Biochemist: Which surface does this nanobody cover on its target, an HxlR-family transcriptional regulator from Bacteroidota? Both chains are numbered sequentially, without antibody numbering.

The target is: MEITHTKESCAASRRAIQDTLEVINGKWKLLILVTLLEKPLRFKELVREIGVTPRMLSKELQDMEMNKLISRTVYQTKPIAVEYAITEHGKTLNRVLEEIKNWGMSHRNKIMREE

The starting nanobody is: EVQLLESGGGLVQAGDSLRLSCAASGRTDDIIATGWFRQAPGKEREFVAAIHLISGSTYYADSVKGRFTISRDNAKNTVYLQMNSLKPEDTAIYYCAALTDEDYIDPGVPSLYDYWGQGTQVTVSS

The two are predicted to dock like this:
């Protein structure tokens, strides 16, 4: 139960939201997480599925790995292969992702219907 | 789609230094890593050095470690190879190459690189 919307409570809420945005910033991180919820994928599969440039994807994956949202698995093949997967920590965003999806669908329906 | 142009080669004496440049143009946002390879007459193309353009990680062949330094200027889409303490054994055509995916981690495997420059001659004489 939220007690009240005090000045301190509002500031704390803004800080919490800001902390979240620093982790999932940019256009791509949430899309990458949604895509990896289905199964682990290779780098080029992510490029194809999301439509992001290789350089931008590499940057986003590096950031997300540093924040422990995804893991990078190295297979001892010849040549050495790499695969990306969502971590248990990354999966804690699942409810957030679902609510963002639900809002996006509702928003899209509203805009399409008014046209 | 990606074009690579090497420059900075030439004729120098043993002990001298040279700096090679690899300028990328075209779809440069596809490039994730740049490598340098070299080929001496009658020998196979061999790995020299590579740099990952996002992480900054560098890789060197044992034969050049401590003498060569690879670096990048992402704003200019250019990668440099600083070659110090050059030896006659370093004489070769030097090629830069671009890697456009991260499905594999083998910077010394030429077949993984999608784009290649035309090469620049480095000749080290006594």
């Amino acid at each position: 139960m939220e007690i009240t919307h005090t000045k301190e409570s509002c500031a704390a809420s803004r800080r919490a939201i800001q902390d979240t945005l620093e982790v999932i910033n940019g256009k791509w991180k949430l899309l990458i997480l949604v895509t990896l919820l289905e199964k682990p994928l290779r780098f080029k599969e992510l490029v194809r599925e999301i439509g992001v440039t290789p350089r931008m994807l590499s940057k986003e994956l590096q950031d997300m790995e540093m924040n422990k949202l995804i893991s990078r698995t190295v297979y001892q093949t010849k040549p050495i292969a790499v695969e990306y997967a969502i971590t248990e920590h990354g999966k804690t965003l699942n409810r957030v992702l679902e609510e963002i999806k639900n809002w996006g669908m509702s928003h899209r329906n509203k805009i399409m219907r008014e046209e | 789609e990606v074009q690579l142009l090497e420059s900075g080669g030439g004729l120098v004496q043993a002990g001298d230094s040279l700096r090679l440049s690899c300028a990328a143009s075209g779809r440069t946002d596809d490039i994730i890593a740049t490598g340098w390879f070299r080929q001496a007459p009658g020998k196979e193309r061999e790995f020299v050095a590579a740099i990952h353009l996002i992480s900054g990680s560098t890789y060197y062949a044992d034969s050049v470690k401590g003498r060569f330094t690879i670096s990048r200027d992402n704003a200019k889409n250019t990668v440099y190879l600083q070659m110090n303490s050059l030896k006659p054994e370093d004489t070769a055509i030097y090629y830069c190459a671009a890697l456009t995916d991260e499905d594999y981690i083998d910077p010394g495997v030429p077949s993984l690189y999608d784009y290649w420059g035309q090469g620049t001659q480095v000749t080290v004489s006594s």

Structural biologist: CDR1 and CDR2 lie against the target's helix around P54 and R55, while CDR3 reaches from target F43 and K44 to the loop and strand spanning P79 to V82. Nothing here is measured in a lab: structures and outcomes alike are computed. Each step is compared with the template, the best design so far.

Biochemist: Step one is T28->V with D101->T. In CDR1, T28's backbone hydrogen-bonds to target R55; in CDR3, D101 rests on target F43 and salt-bridges target K44. What is the expected effect on binding?

Structural biologist: Essentially none is expected, so the template stays. V28 keeps the backbone bond, while T101 only grazes its neighbours. The salt bridge appears dispensable.

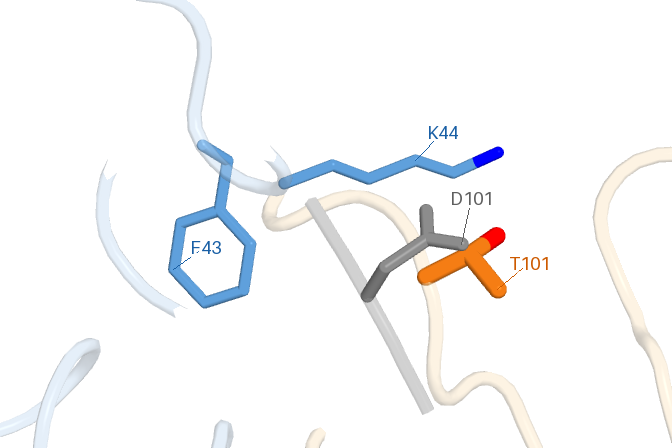
D101->T beside target F43 and K44, with the old side chain gray, the new one orange and target residues blue. Each close-up shows one of several predicted models, with close polar atoms joined by dashes; a bond that most other predictions lack is treated as absent in the text.

Biochemist: Next come I32->V and I105->V. I32 leans on target F43 and P54; I105 pairs backbones with target I80 and touches V82. Does this variant at least match the template?

Structural biologist: It is predicted to surpass it, and becomes the template. V32 retains only P54, and V105 lies against target V74 and I80. Shorter side chains may let the loops settle better, though this step cannot separate the two.

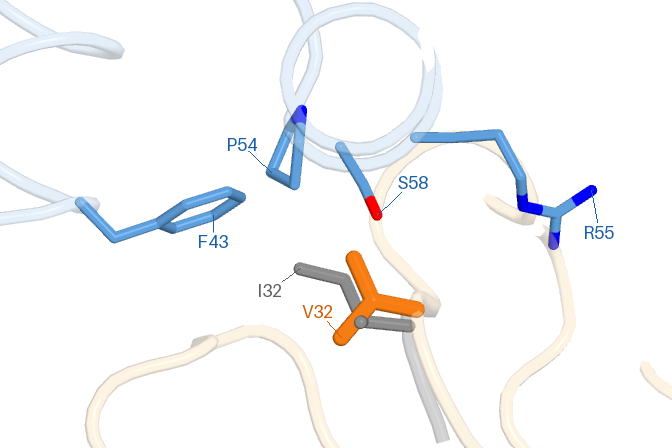
I32->V with target F43, P54, R55 and S58.

Biochemist: In CDR2, take H52->Y and I54->K. H52 hydrogen-bonds to target S58, and I54 contacts target R55, S58 and K59. Is binding more or less avid?

Structural biologist: Far less avid, by prediction, with no reliable placement of the nanobody. Lysine beside R55 and K59 may be repelled, or tyrosine may be too bulky. Both swaps are dropped.

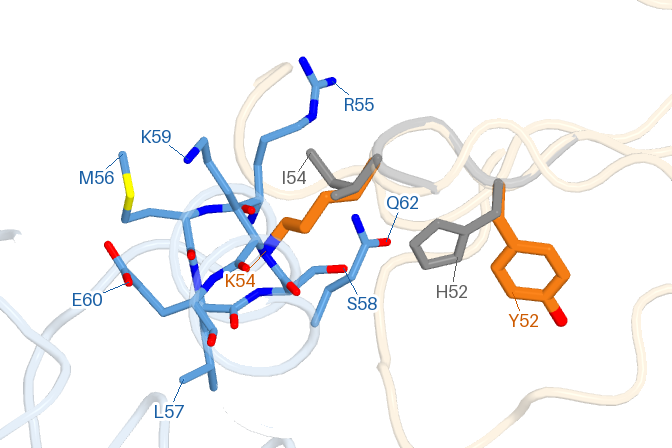
H52->Y and I54->K laid onto the template's pose, near target R55, S58 and K59.

Biochemist: I31's backbone bonds to target R55, and T100 hydrogen-bonds to target K44. Are I31->R and T100->Y tolerated without loss of affinity?

Structural biologist: No, a large loss is predicted, and no trustworthy pose emerges. Another positive charge near R55, or a big ring near K44, could be responsible. The template stands.

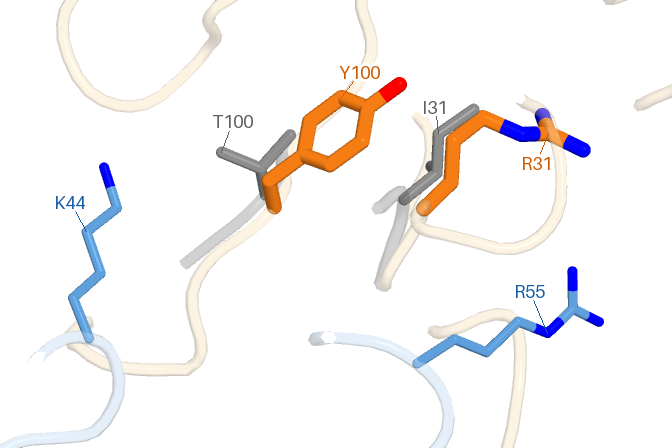
I31->R and T100->Y with target K44 and R55.

Biochemist: At the template's I31 and I54, both touching target R55, is binding preserved, improved or reduced by I31->Q with I54->V?

Structural biologist: Improved in the model, and both are carried forward. Q31 and V54 keep their predecessors' contacts. Binder L53 now meets target R55, and binder D103 gains contact with target R42 and F43's backbone. The pair may seat the loops better without adding charge.

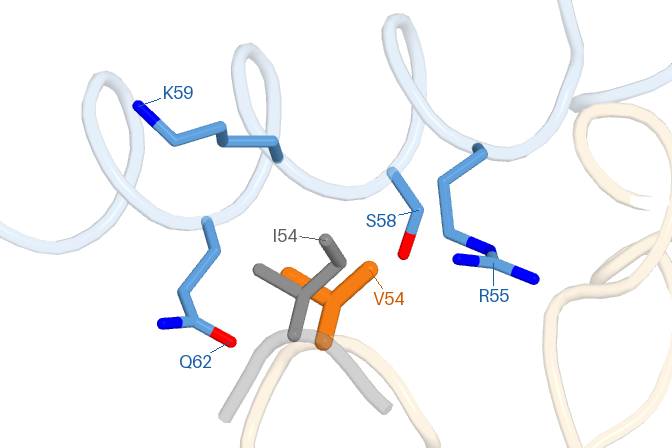
I54->V among target R55, S58, K59 and Q62.

Biochemist: Binder L53 lies along target R55. What should L53->T do?

Structural biologist: It is expected to weaken binding sharply, so leucine stays. Threonine still touches R55, but the nanobody's own framework R72 now sits close to that arginine. Leucine may cover R55's hydrocarbon stem better and help keep the like charges apart.

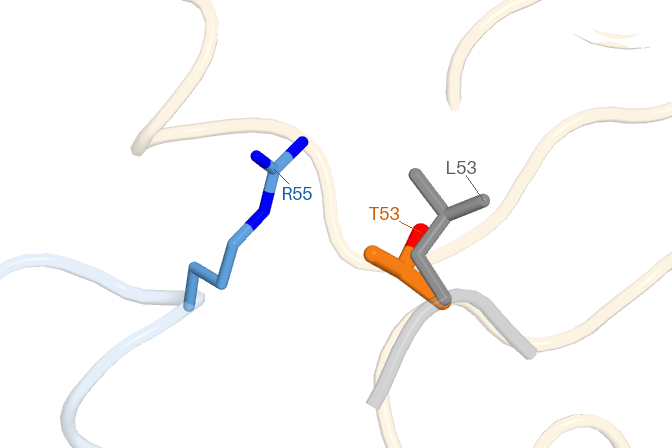
L53->T beside target R55.

Biochemist: V32 sits on target P54, and V109 in CDR3 just brushes target P79. Does V32->A with V109->Y clear the template's bar?

Structural biologist: It is predicted to fall far short, with no convincing pose, and is discarded. Alanine may be too small to cover P54, or tyrosine may disturb CDR3.

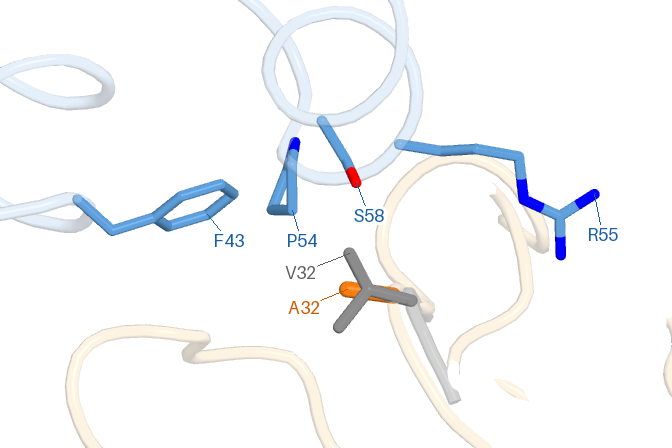
V32->A with target F43, P54, R55 and S58.

Biochemist: Consider D103->E with D106->G. D103 lies against target R42 and K44 and hydrogen-bonds to R42, F43, K44 and V82; D106 skims target P79 and I80. How does avidity compare?

Structural biologist: Computed binding is about equally avid, leaving the template unchanged. E103 salt-bridges R42 and contacts target A81 and V82, while G106 has no steady partner. Binder V32 and E102 gain packing as Y104 and V105 lose some, so the changes may cancel.

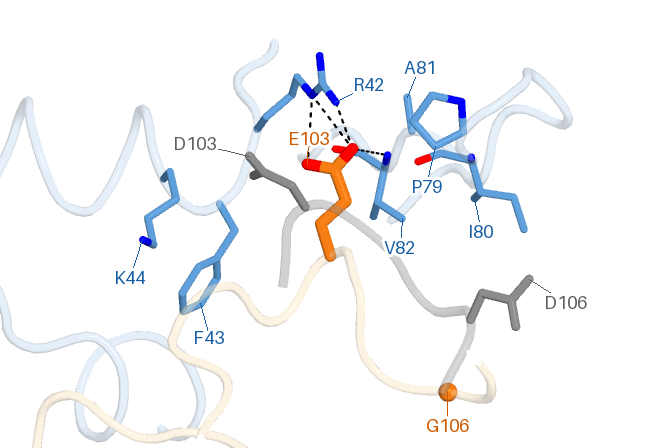
D103->E and D106->G with target R42 to K44 and P79 to V82.

Biochemist: Is D103->G alone tolerated, given the aspartate's bonds to target R42, F43, K44 and V82?

Structural biologist: Yes, predicted affinity even improves, making this the template. Glycine keeps the backbone bonds to R42 and V82, and binder E102 now nestles against target S58. The backbone seems to be what matters here, and removing the side chain may ease the fit.

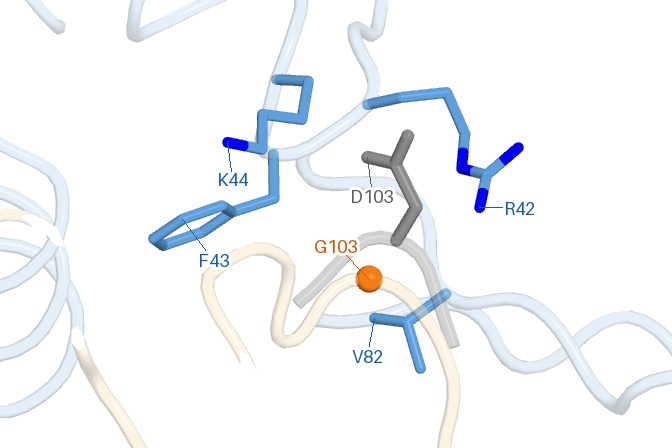
D103->G with target R42, F43, K44 and V82.

Biochemist: In CDR1, D29 touches target T53 and pairs backbones with target R55. Does D29->I preserve, improve or reduce binding?

Structural biologist: Modelled binding is greatly reduced, so D29 stays. The pose shifts, I29 finds no steady partner, and binder V54 leaves target S58. Aspartate may shape the loop for that backbone bond, and its charge probably suits this basic patch.

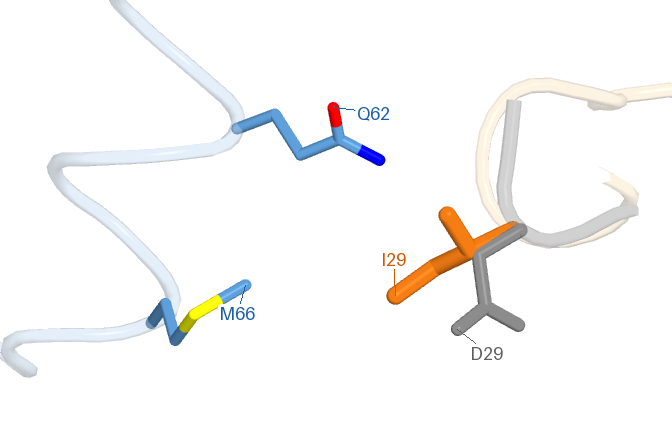
D29->I near target Q62 and M66, with the old binder laid onto the new pose.

Biochemist: D106 has no steady target contact in this template. What is expected from D106->E?

Structural biologist: No real change in predicted binding, and it is not adopted. Glutamate reaches target I80 and hydrogen-bonds to its backbone, but that contact apparently adds little.

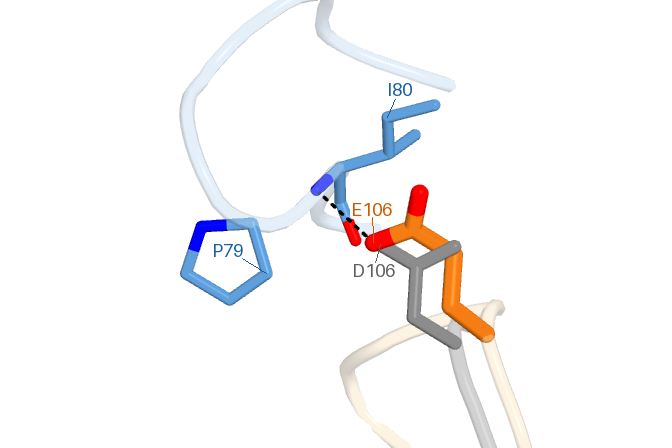
D106->E beside target P79 and I80.

Biochemist: E102 lies against target F43 and S58, hydrogen-bonding to the serine. Is E102->I at least as good as the template?

Structural biologist: No, the prediction falls short, and glutamate stays. Isoleucine touches both residues but cannot make the hydrogen bond, which suggests that packing alone is insufficient here.

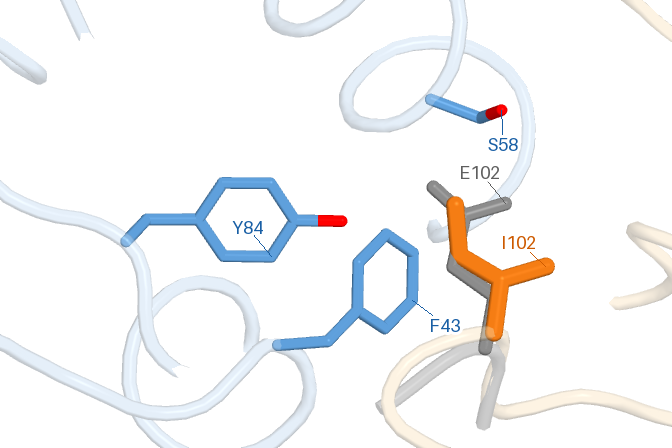
E102->I with target F43, S58 and Y84.

Biochemist: Binder L53 rests on target R55, while D106 lacks a steady partner. Do L53->R and D106->Q give more or less avid binding?

Structural biologist: Much less avid in the model, so neither is kept. Q106 contacts target P79 and I80, bonding to the latter's backbone, but R53 puts positive charge beside R55. Repulsion is the likelier cause, since position 106 has accepted other swaps.

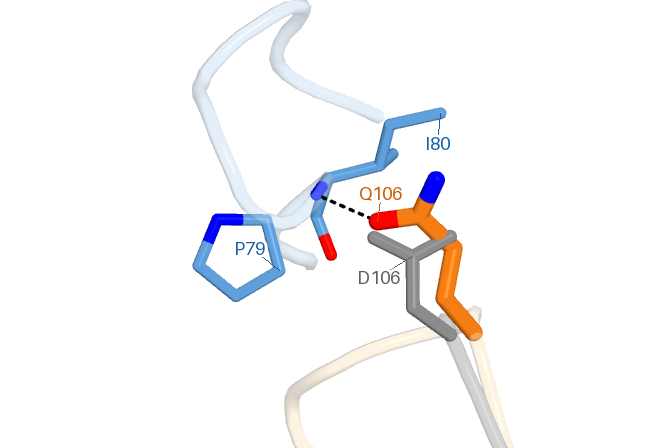
D106->Q beside target P79 and I80.

Biochemist: T28 bonds to target R55 through its backbone. Is T28->S tolerated?

Structural biologist: Yes, with predicted affinity about unchanged, and the template stays. Serine keeps the bond, as valine did, so the side chain seems to matter little.

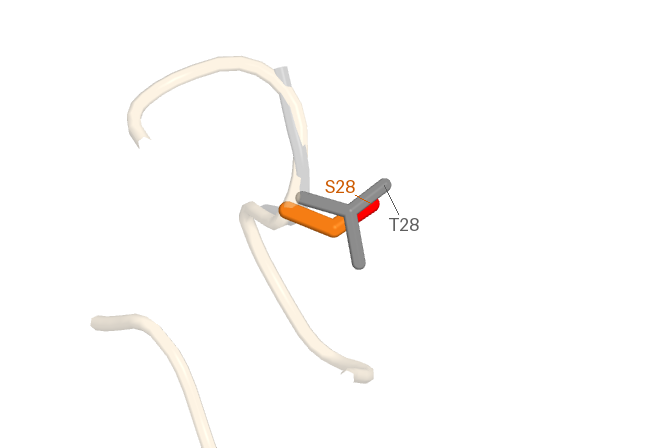
T28->S, with no target residue close enough to be drawn.

Biochemist: V105 touches target I80 and pairs with its backbone. What does the reversal V105->I do to binding?

Structural biologist: Binding is predicted to be preserved, and valine remains. Isoleucine adds contact with target V82, and binder Y104 reaches target R42, without evident benefit. This hints that step two's gain came from I32->V, although the template has changed since.

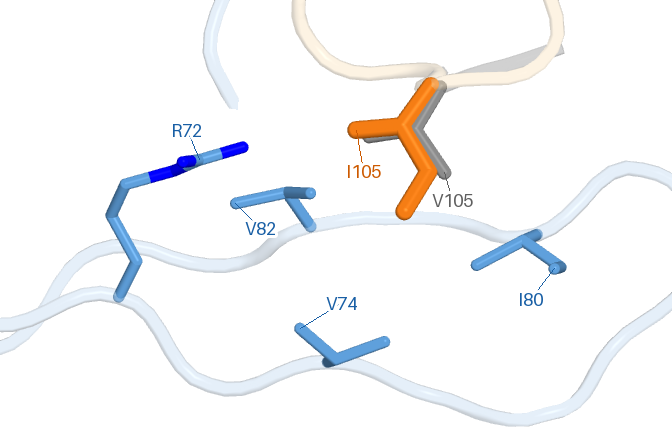
V105->I with target R72, V74, I80 and V82.

Biochemist: D30 sits against target P54, and V105 against target I80. What effect is expected from D30->W with V105->D?

Structural biologist: Weaker binding is expected, so both are dropped. W30 still touches P54, and D105 keeps the backbone bond and salt-bridges target R72. However, packing on I80 disappears, as does binder T100's bond to target K44. A charge may suit this greasy patch poorly, but tryptophan could also be at fault.

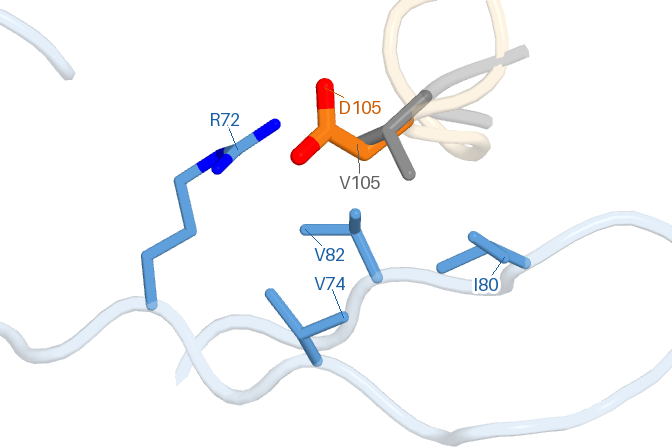
V105->D with target R72, V74, I80 and V82.

Biochemist: V32 covers target P54, and G103's backbone bonds to target R42 and V82. Does restoring both originals, V32->I and G103->D, match the template?

Structural biologist: It falls far short in the prediction and is set aside. I32 still touches P54. D103 salt-bridges R42 and bonds to target F43's backbone, but the V82 pairing goes. Binder E102 and Y104 lose packing, though V105 gains target V74. This fits the idea that smaller residues at these positions seat the loops better.

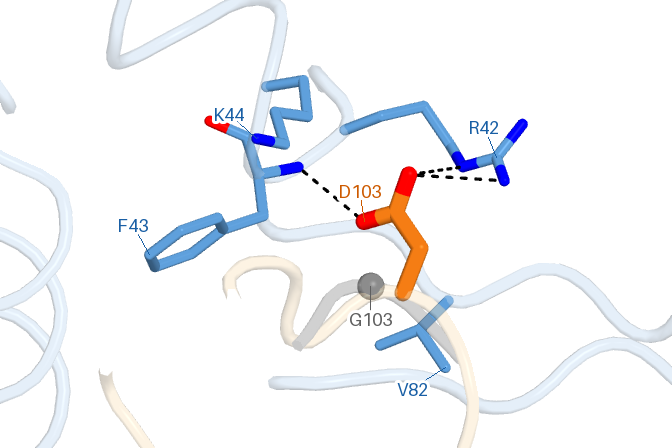
G103->D with target R42, F43, K44 and V82.

Biochemist: D29 contacts target T53 and R55, and E102 contacts target F43 and S58. With D29->V and E102->D, is binding more or less avid?

Structural biologist: Far less avid, the model predicts, and it finds no dependable pose. Valine may repeat isoleucine's trouble at 29, and aspartate may be too short to reach S58. The template stays.

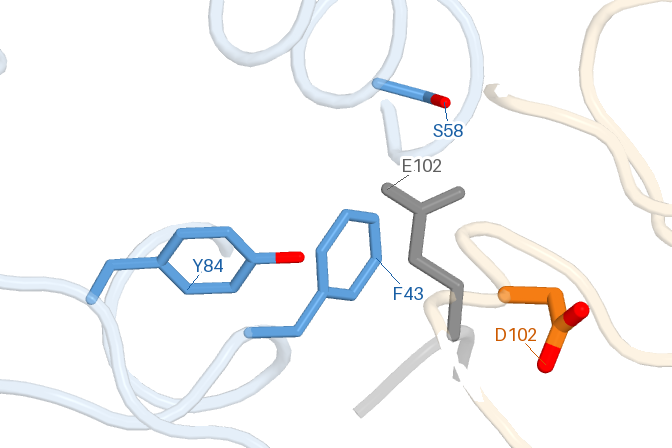
E102->D laid onto the template's pose, near target F43, S58 and Y84.

Biochemist: Which design is best overall?

Structural biologist: The template from step nine, carrying I31->Q, I32->V, I54->V, D103->G and I105->V. It is predicted to bind far better than the start, with a confidently modelled interface.

Its sequence is: EVQLLESGGGLVQAGDSLRLSCAASGRTDDQVATGWFRQAPGKEREFVAAIHLVSGSTYYADSVKGRFTISRDNAKNTVYLQMNSLKPEDTAIYYCAALTDEGYVDPGVPSLYDYWGQGTQVTVSS

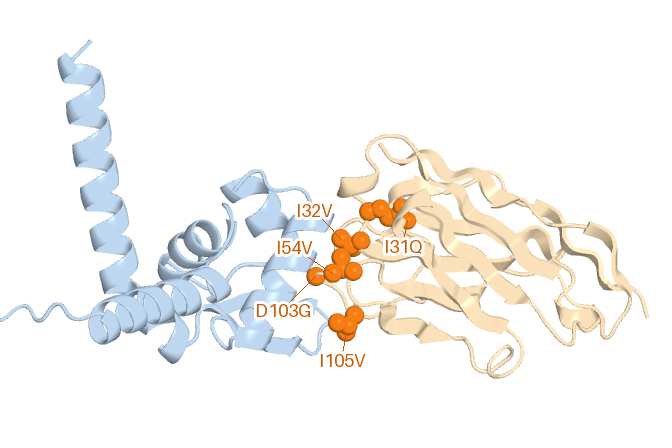
The final complex, with the target pale blue, the binder pale orange and side chains that differ from the start as orange spheres.

Biochemist: What does this target want from a binder?

Structural biologist: The predictions favor backbone hydrogen bonds supported by modest side chains. Around target P54 and R55, they favor aspartate at binder position 29, leucine at 53, valine at 32, and the pairing of Q31 with V54. In CDR3, they favor glutamate at 102 to reach target S58, glycine at 103 for backbone bonds to target R42 and V82, and valine or isoleucine at 105 against target I80. Binder positions 28, 101 and 106 look permissive.

They argue against branched hydrophobic residues at 29 and against positive charge near target R55 and K59, although the added charges always came with a second swap. Salt bridges are a poor guide here: no variant that gains one is predicted to beat its template.